# Designing a minibinder against an alpha/beta hydrolase

The target is an alpha/beta hydrolase protein, or possibly one domain of it. Its site combines an exposed strand edge with a largely hydrophobic surface, which a 94-residue minibinder meets with its third strand and a helix.

Target sequence: MQFKTVTTSVLEIAYYEHGSPTGWPVLLLHGFPYDIHVYDEVVPLLTAHGARVIVPYTRGYGPTRFLSPSTIRSGQEAALGSDVIALMDALNIGKAVLAGFDWGGLATWVVASLWPERVAGAVGYEVVERARQGKSFAPAFEYVMWYQHLFQSERGKDCLSRNRRELCHMLLKQWSPTWSFSDSFFEETVKSFDNPDFVDVVLHFYRHAFL

Starting binder: MEVERDGSTVRVIFNAEEYGVPLEGSKHVMLRLEVGSEEDVEEVRELIRFVIDVARAFYRVIMRQLGHPHIIEVLEDEVDESEEVFREVLEELR

Structure prediction before any mutation:
């Protein structure tokens, strides 16, 4: 394991760095229930183009740690976007290309919206326009989002706390029935959920999104 | 493909519903670039190409992993087409 760490005002962020140290910086931002391994097949394609690829563990995942027990374990997209800026500042990166989906897509667009001067380009999927403000989706989509409803209750908190590995496996199979991910990909990914802040950050994200 | 422009900022949106992605609600946005924020035109052209290369790599892998392999070629064509949009805005700002 060759991850690096850098300290911000709020976090010690764990990240992997690949490719040319003088290449265009590209940050790859993951979501739930993933970790940095979701980008394992993206990284070599980008380094082949001379990129400097940085793949951080989001707050609540893997080796990334909050510096203080008193810091609110926020998962909302503004906190995720602020973490990206703090990472860039700590690495002395003035501008980067950001790419992300799910939570990472939301973080990408938060940074692009609030700090456009820091963003050379943004590549996203499932970005800021997902906000519904109390309006429902079609029933088929509400079914796909079943876990977010589960997380609104104390029963859902207990379920996530005790069954995160099985929950992740169910979601990946539901969303990606044709993806033949390896056992090693899955085992490495779920290790990231052992982070002591994982449950609190994940619940905060989804409970905030329902407001 | 939908194109939104605010001065020198260009955003290109690929509507996932049009490609048979089963989920609806929010549009799935793909690319954003600051076309006129740099003083060196050649550097901006290189950045456009680079962002297009990043987008192609990202979508090829991620769409397959998310269970949407059927839209990869269409999305790659849309990404390539968006390169021309960014270049046209850059020429306009010269």
């Amino acid at each position: 394991m060759q991850f690096k760490t850098v300290t911000t005002s709020v976090l010690e962020i764990a990240y992997y760095e690949h490719g040319s140290p003088t290449g265009w910086p590209v940050l790859l931002l993951h979501g739930f229930p993933y970790d940095i391994h979701v980008y394992d097949e993206v990284v070599p394609l980008l380094t082949a183009h001379g990129a400097r690829v940085i793949v951080p563990y989001t707050r609540g995942y893997g080796p990334t740690r909050f510096l203080s027990p008193s810091t609110i374990r926020s998962g909302q997209e503004a906190a995720l976007g602020s973490d990206v800026i703090a990472l860039m500042d700590a690495l002395n990166i003035g501008k980067a290309v950001l790419a992300g989906f799910d939570w990472g897509g939301l973080a990408t667009w938060v940074v692009a919206s609030l700090w456009p001067e820091r963003v050379a380009g943004a590549v996203g999927y499932e970005v800021v326009e997902r906000a519904r403000q109390g309006k429902s989706f079609a029933p088929a989509f509400e079914y796909v989002m079943w876990y977010q409803h589960l997380f609104q209750s104390e029963r859902g908190k207990d379920c996530l706390s005790r069954n995160r590995r099985e929950l992740c496996h169910m979601l990946l199979k539901q969303w990606s029935p044709t993806w033949s991910f390896s056992d090693s990909f899955f085992e490495e990914t779920v290790k990231s959920f052992d982070n002591p802040d994982f449950v609190d950050v994940v619940l905060h994200f989804y409970r905030h999104a329902f407001l | 493909m939908e194109v939104e422009r605010d001065g020198s900022t260009v955003r290109v949106i690929f509507n996932a519903e049009e490609y048979g992605v089963p989920l609806e609600g929010s549009k799935h946005v793909m690319l954003r670039l600051e076309v006129g924020s740099e003083e060196d035109v050649e550097e901006v052209r290189e950045l456009i190409r680079f962002v297009i290369d990043v987008a192609r790599a990202f979508y090829r892998v991620i769409m397959r992993q998310l269970g949407h392999p059927h839209i990869i070629e269409v999305l790659e064509d849309e990404v390539d087409e968006s390169e021309e949009v960014f270049r046209e805005v850059l020429e306009e700002l010269r």

Every structure and binding outcome here is computed, and none is measured.

## The helix end and the strand edge

Trial 1 makes G25K and L66I. Binder G25 grazes target F137, while L66 rests on target F101 and Y125. Is this variant a weaker or stronger partner? Much weaker, the prediction suggests. The pose shifts, K25 finds no lasting contact, and I66 trades target Y125 for Y34. Isoleucine branches near the backbone and may suit the helix less well, though either mutation could be responsible.

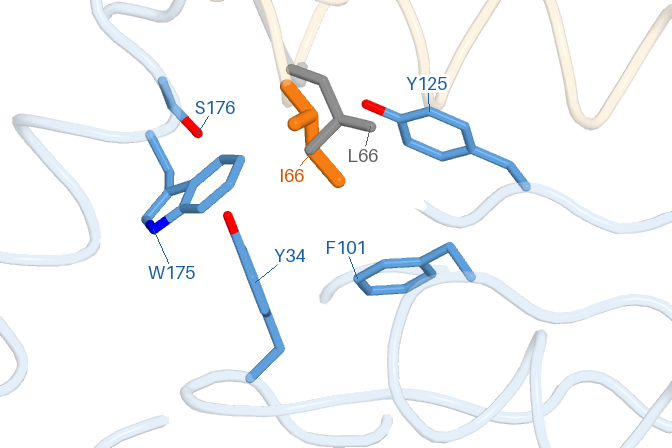
L66I near target Y34, F101 and Y125, with the old side chain gray, the new one orange and target residues blue. The close-ups each come from a single predicted structure, whose polar contacts are dashed; some don't hold up in repeat predictions, and the text doesn't count them.

Trial 2 combines E34W, R64A and L66V. Binder E34 brushes target A120, R64 forms a salt bridge with target E41, and L66 lies against F101 and Y125. How would these mutations change engagement with the target? They are predicted to weaken it greatly. Binder W34 reaches target P116, but the salt bridge is gone and V66 trades target Y125 for Y34. The lost charge pair and another β-branched residue at 66 are both plausible costs.

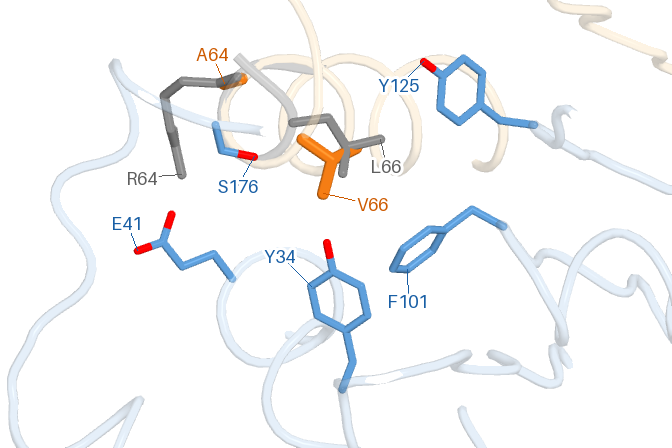
L66V and R64A with target Y34, E41, F101 and Y125.

Trial 3 makes M30E and R32P. Binder M30 and R32 form backbone hydrogen bonds with target G124 and A122, respectively, and R32 also touches P116. Is this variant a stronger binder? No, it is predicted to be weaker. The strand slides, pairing E30 with target A122 and placing it against W109, while P32 meets V119. Proline has no backbone NH to donate, and glutamate may be uncomfortable on this nonpolar surface.

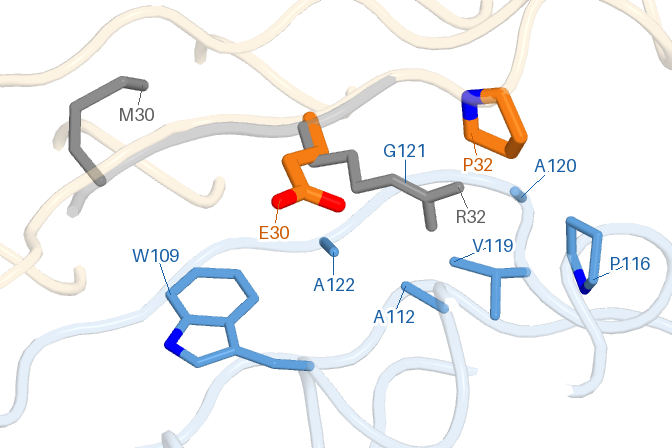
R32P and M30E near target W109, V119 and A122, with the old binder overlaid on the new pose.

Trial 4 introduces L23V, R32I and H68L. Binder L23 and H68 only skim target F141 and Y125, while R32 touches P116 and pairs with A122. Does this make a weaker or stronger partner? Weaker, by prediction. V23 and L68 both settle on target Y125, and I32 on P116 and V119. However, the backbone bonds from binder 30 to G124 and from 32 to A122 disappear, which may outweigh the added hydrophobic contact.

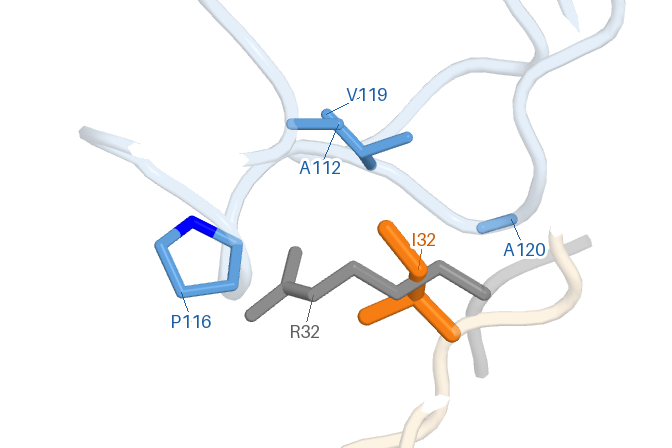
R32I near target P116 and V119, with the old binder overlaid on the new pose.

Trial 5 makes E24V and K27V. Binder E24 grazes target F137 and F141, and K27 has no consistent contact. How would engagement change? It is predicted to strengthen, so both mutations carry forward into the best design so far. V27 lies against target Y125, while V24 only brushes V127 and R130. The strand moves by two residues, pairing binder H28 with G124 and M30 with A122. Valine's preference for strands may stabilize this arrangement.

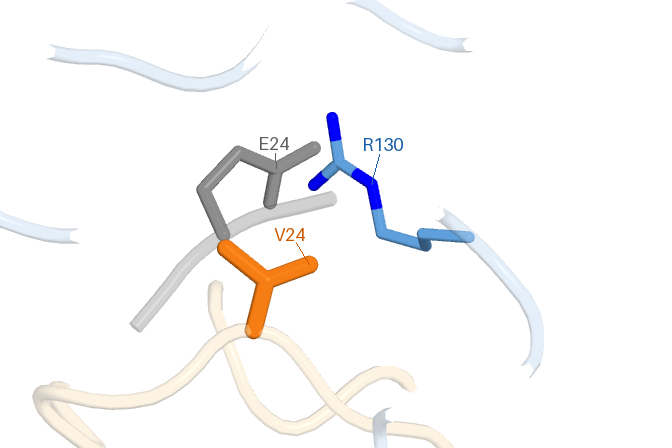
E24V beside target R130.

Trial 6 adds H28L, M30N and L66M. Binder H28 touches target W109 and pairs with G124. M30 pairs with A122 amid W109, A112, V119 and G121, and L66 now contacts Y34, F101 and Y125. Is this a stronger binder? Yes, stronger in the prediction, and with all three mutations it becomes the best design so far.

The strand slides two more residues. Binder L28 pairs with target A122 and covers W109 and G121, while N30 hydrogen-bonds to the backbones of P116 and A120. Pairing now extends to binder P22 and target V128, and M66 retains Y34 and F101. The longer pairing probably helps, though no single mutation can take the credit.

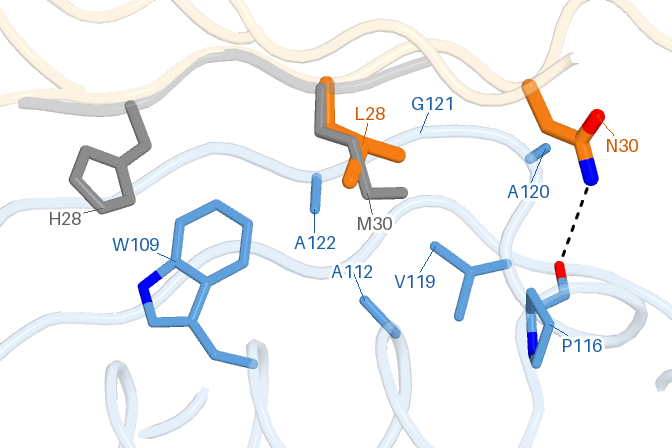
H28L and M30N near target W109, P116, A120 and A122, with the old binder overlaid on the new pose.

## The helix face and its flanking loops

Trial 7 makes P22W and F58R. Binder P22 pairs with target V128, and F58 nestles among Y39, A99, G100, F101, V123, G124 and Y125. Is the variant a weaker or stronger partner than the best design so far? Far weaker, as modelled. W22 loses the pairing and merely grazes target F141. R58 hydrogen-bonds to the G100 backbone but loses Y39 and A99. Burying a charge in this hydrophobic pocket is probably costly, and the shortened pairing may add to the damage.

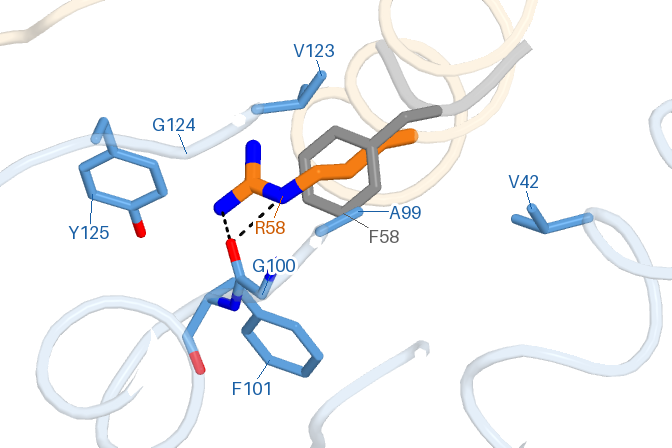
F58R among target G100, F101, V123 and Y125.

Trial 8 combines E17L, E43D and F50M. Binder E17 touches target V128 and forms a salt bridge with R132, E43 has no stable contact, and F50 covers W24, V26, A51 and V97. What happens to engagement? It is expected to weaken. Neither L17 nor D43 holds on to the target, and M50 keeps only W24. Losing the charge pair, the broad aromatic surface or both could explain this.

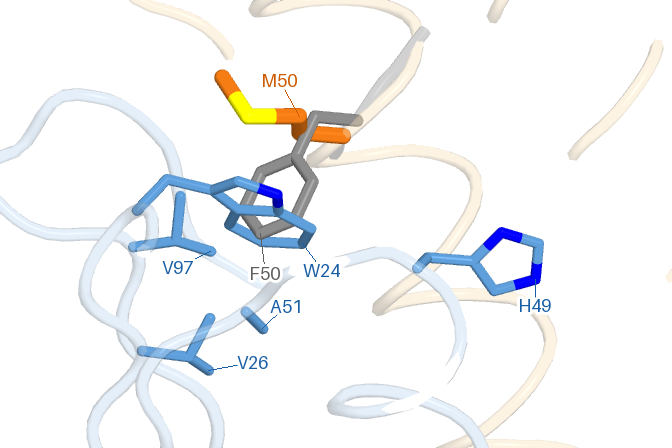
F50M near target W24, V26, A51 and V97.

Trial 9 makes A55M and F58V. Binder A55 sits against target V123, next to the pocket that F58 fills. Is this a stronger binder? No, it is predicted to be much weaker. M55 still touches target V123, but V58 reaches only Y125. Valine seems too small for the pocket, and methionine may crowd the space that alanine occupied.

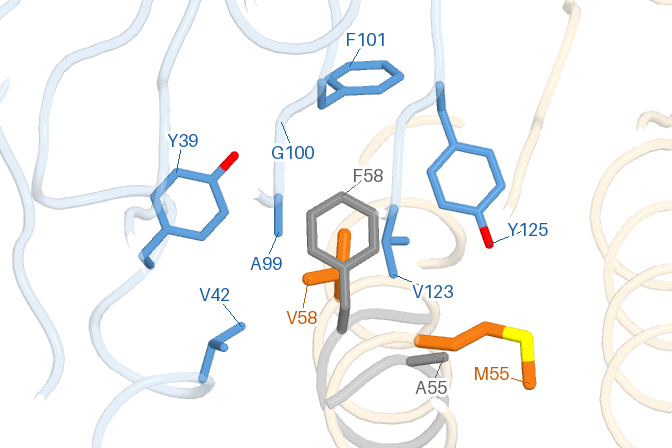
F58V and A55M near target Y39, F101, V123 and Y125.

Trial 10 makes Q65R and G67A. Binder Q65 hydrogen-bonds with target V38 and S176 and lies on W179, while G67 skims S176 and T178. Is the result a weaker or stronger partner? Weaker, according to the prediction. R65 keeps those contacts and adds a salt bridge with target E41, while A67 has no lasting contact. The contacts do not explain the decline, though the loop after the helix may need glycine's flexibility.

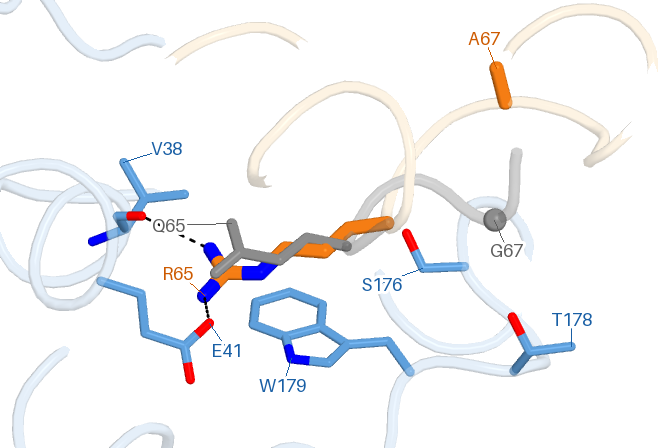
Q65R and G67A near target V38, E41, S176 and W179.

## Where strand and helix meet the target's sheet

Trial 11 combines G25R, N30M and M66L. Binder G25 brushes target G124 and Y125, N30 bonds to the P116 and A120 backbones, and M66 touches Y34 and F101. How would engagement change? The computed engagement weakens. R25 only grazes target E126, L66 trades Y34 for Y125, and M30 returns to pairing with A122. Backbone bonds from binder P22 to V128 and V24 to E126 vanish, suggesting that the earlier strand alignment is less favorable.

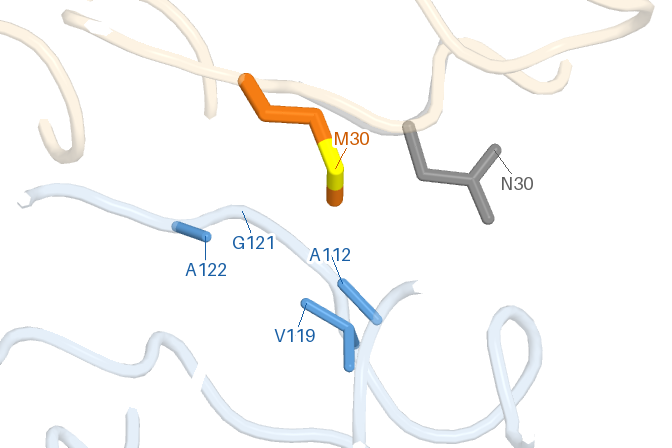
N30M near target A112, V119, G121 and A122, with the old binder overlaid on the new pose.

Trial 12 makes L23I and F58Y. Binder L23 touches target Y125 and V127, and F58 occupies the pocket lined by Y39, F101 and V123. Is this a stronger binder? No, it is predicted to bind about as well, and neither mutation is kept. I23 retains only target Y125. Y58 loses F101 but keeps the rest of the pocket and hydrogen-bonds to the G100 backbone. Unlike arginine or valine, tyrosine preserves an aromatic ring, which likely explains why it is tolerated.

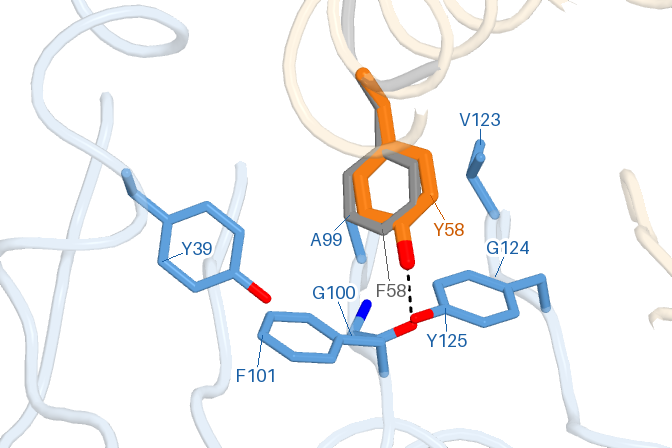
F58Y among target Y39, G100, F101 and V123.

Trial 13 makes S26N and M63A. Binder S26 touches target W109 and pairs with G124, while M63 rests on Y125. Is the variant a weaker or stronger partner? Apparently neither, in the prediction, so the best design so far stands. N26 keeps both contacts and adds a hydrogen bond to target E126, and A63 still reaches Y125. Both positions may be forgiving, or small gains and losses may cancel.

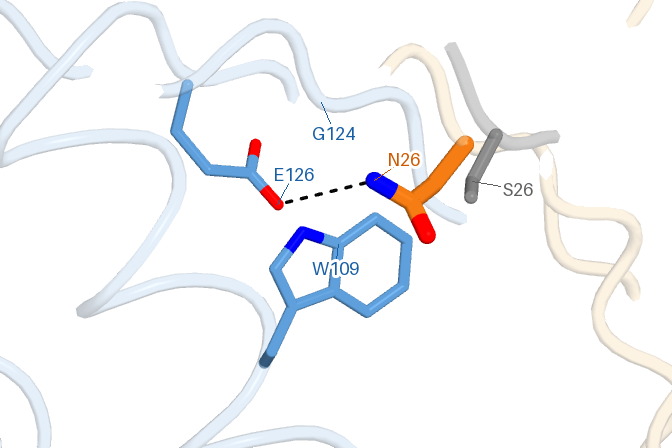
S26N with target W109, G124 and E126.

Trial 14 combines E17Q, E43D and A55E. Binder E17 contacts target V128 and R132, E43 has no steady partner, and A55 meets V123. What would this do to engagement? It is predicted to weaken it sharply. Q17 and D43 make no lasting contact, so the R132 salt bridge is lost, while E55 puts a charge against hydrophobic V123. Binder L28 also loses target G121 and A122. As in trial 9, a larger residue at 55 accompanies a large decline, but neither trial isolates it.

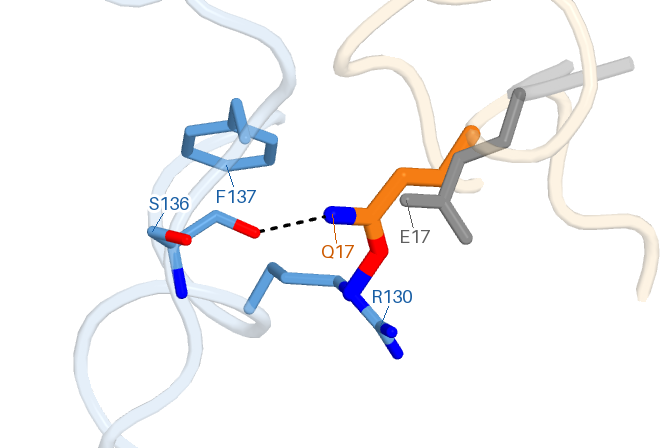
E17Q near target R130, S136 and F137, with the old binder overlaid on the new pose.

Trial 15 introduces N15Y, S26T and L47F. Binder N15 grazes target V128, S26 touches W109 and pairs with G124, and L47 lies on W24 and A120. Is this a stronger binder? No, the model makes it weaker. Y15 has no stable contact, T26 keeps serine's contacts, and F47 additionally reaches target V97. Meanwhile binder F50 loses V97, N30 loses its bond to P116, and E17 leaves V128. The larger ring may displace its neighbors, though the other mutations could contribute.

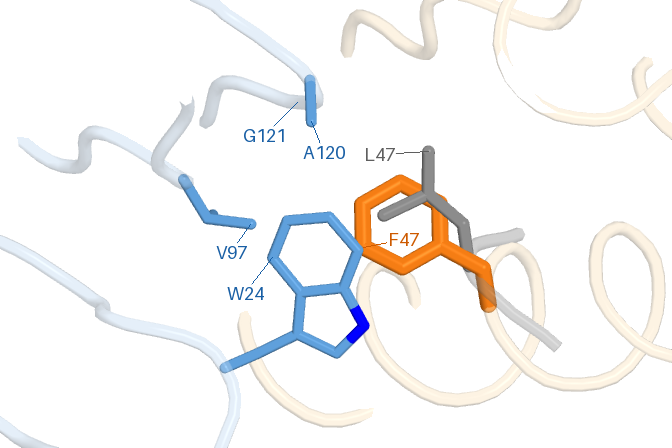
L47F with target W24, V97 and A120.

## What this target wants

The best design overall comes from trial 6 and carries E24V, K27V, H28L, M30N and L66M. It is predicted to bind far better than the starting design, with a confidently modelled interface.

Final binder: MEVERDGSTVRVIFNAEEYGVPLVGSVLVNLRLEVGSEEDVEEVRELIRFVIDVARAFYRVIMRQMGHPHIIEVLEDEVDESEEVFREVLEELR

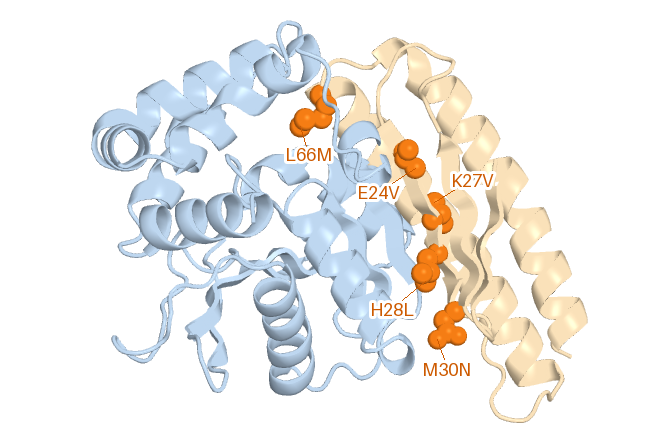
The final complex, with the target pale blue, the binder pale orange and side chains that differ from the start as orange spheres.

The predictions favor a long run of backbone pairing, with binder P22, V24, S26, L28 and N30 facing target V128, E126, G124, A122 and A120. Leucine at 28 covers target W109, asparagine at 30 bonds to the P116 backbone, and glutamate at 17 supplies a charge partner for R132.

On the binder's helix, they favor an aromatic residue at 58, either phenylalanine or tyrosine, with a small alanine at 55. L47 and F50 cover the patch around target W24, and V54, V61, I62 and M66 continue the hydrophobic face. At the rim, binder R64 pairs with target E41, and Q65 bonds with V38 and S176.

The predictions argue against a charged or small residue at binder 58, bulk at 55, β-branching at 66, and losing backbone pairs or the salt bridges at 17 and 64. Because mutations always come in groups here, each of these preferences remains an inference.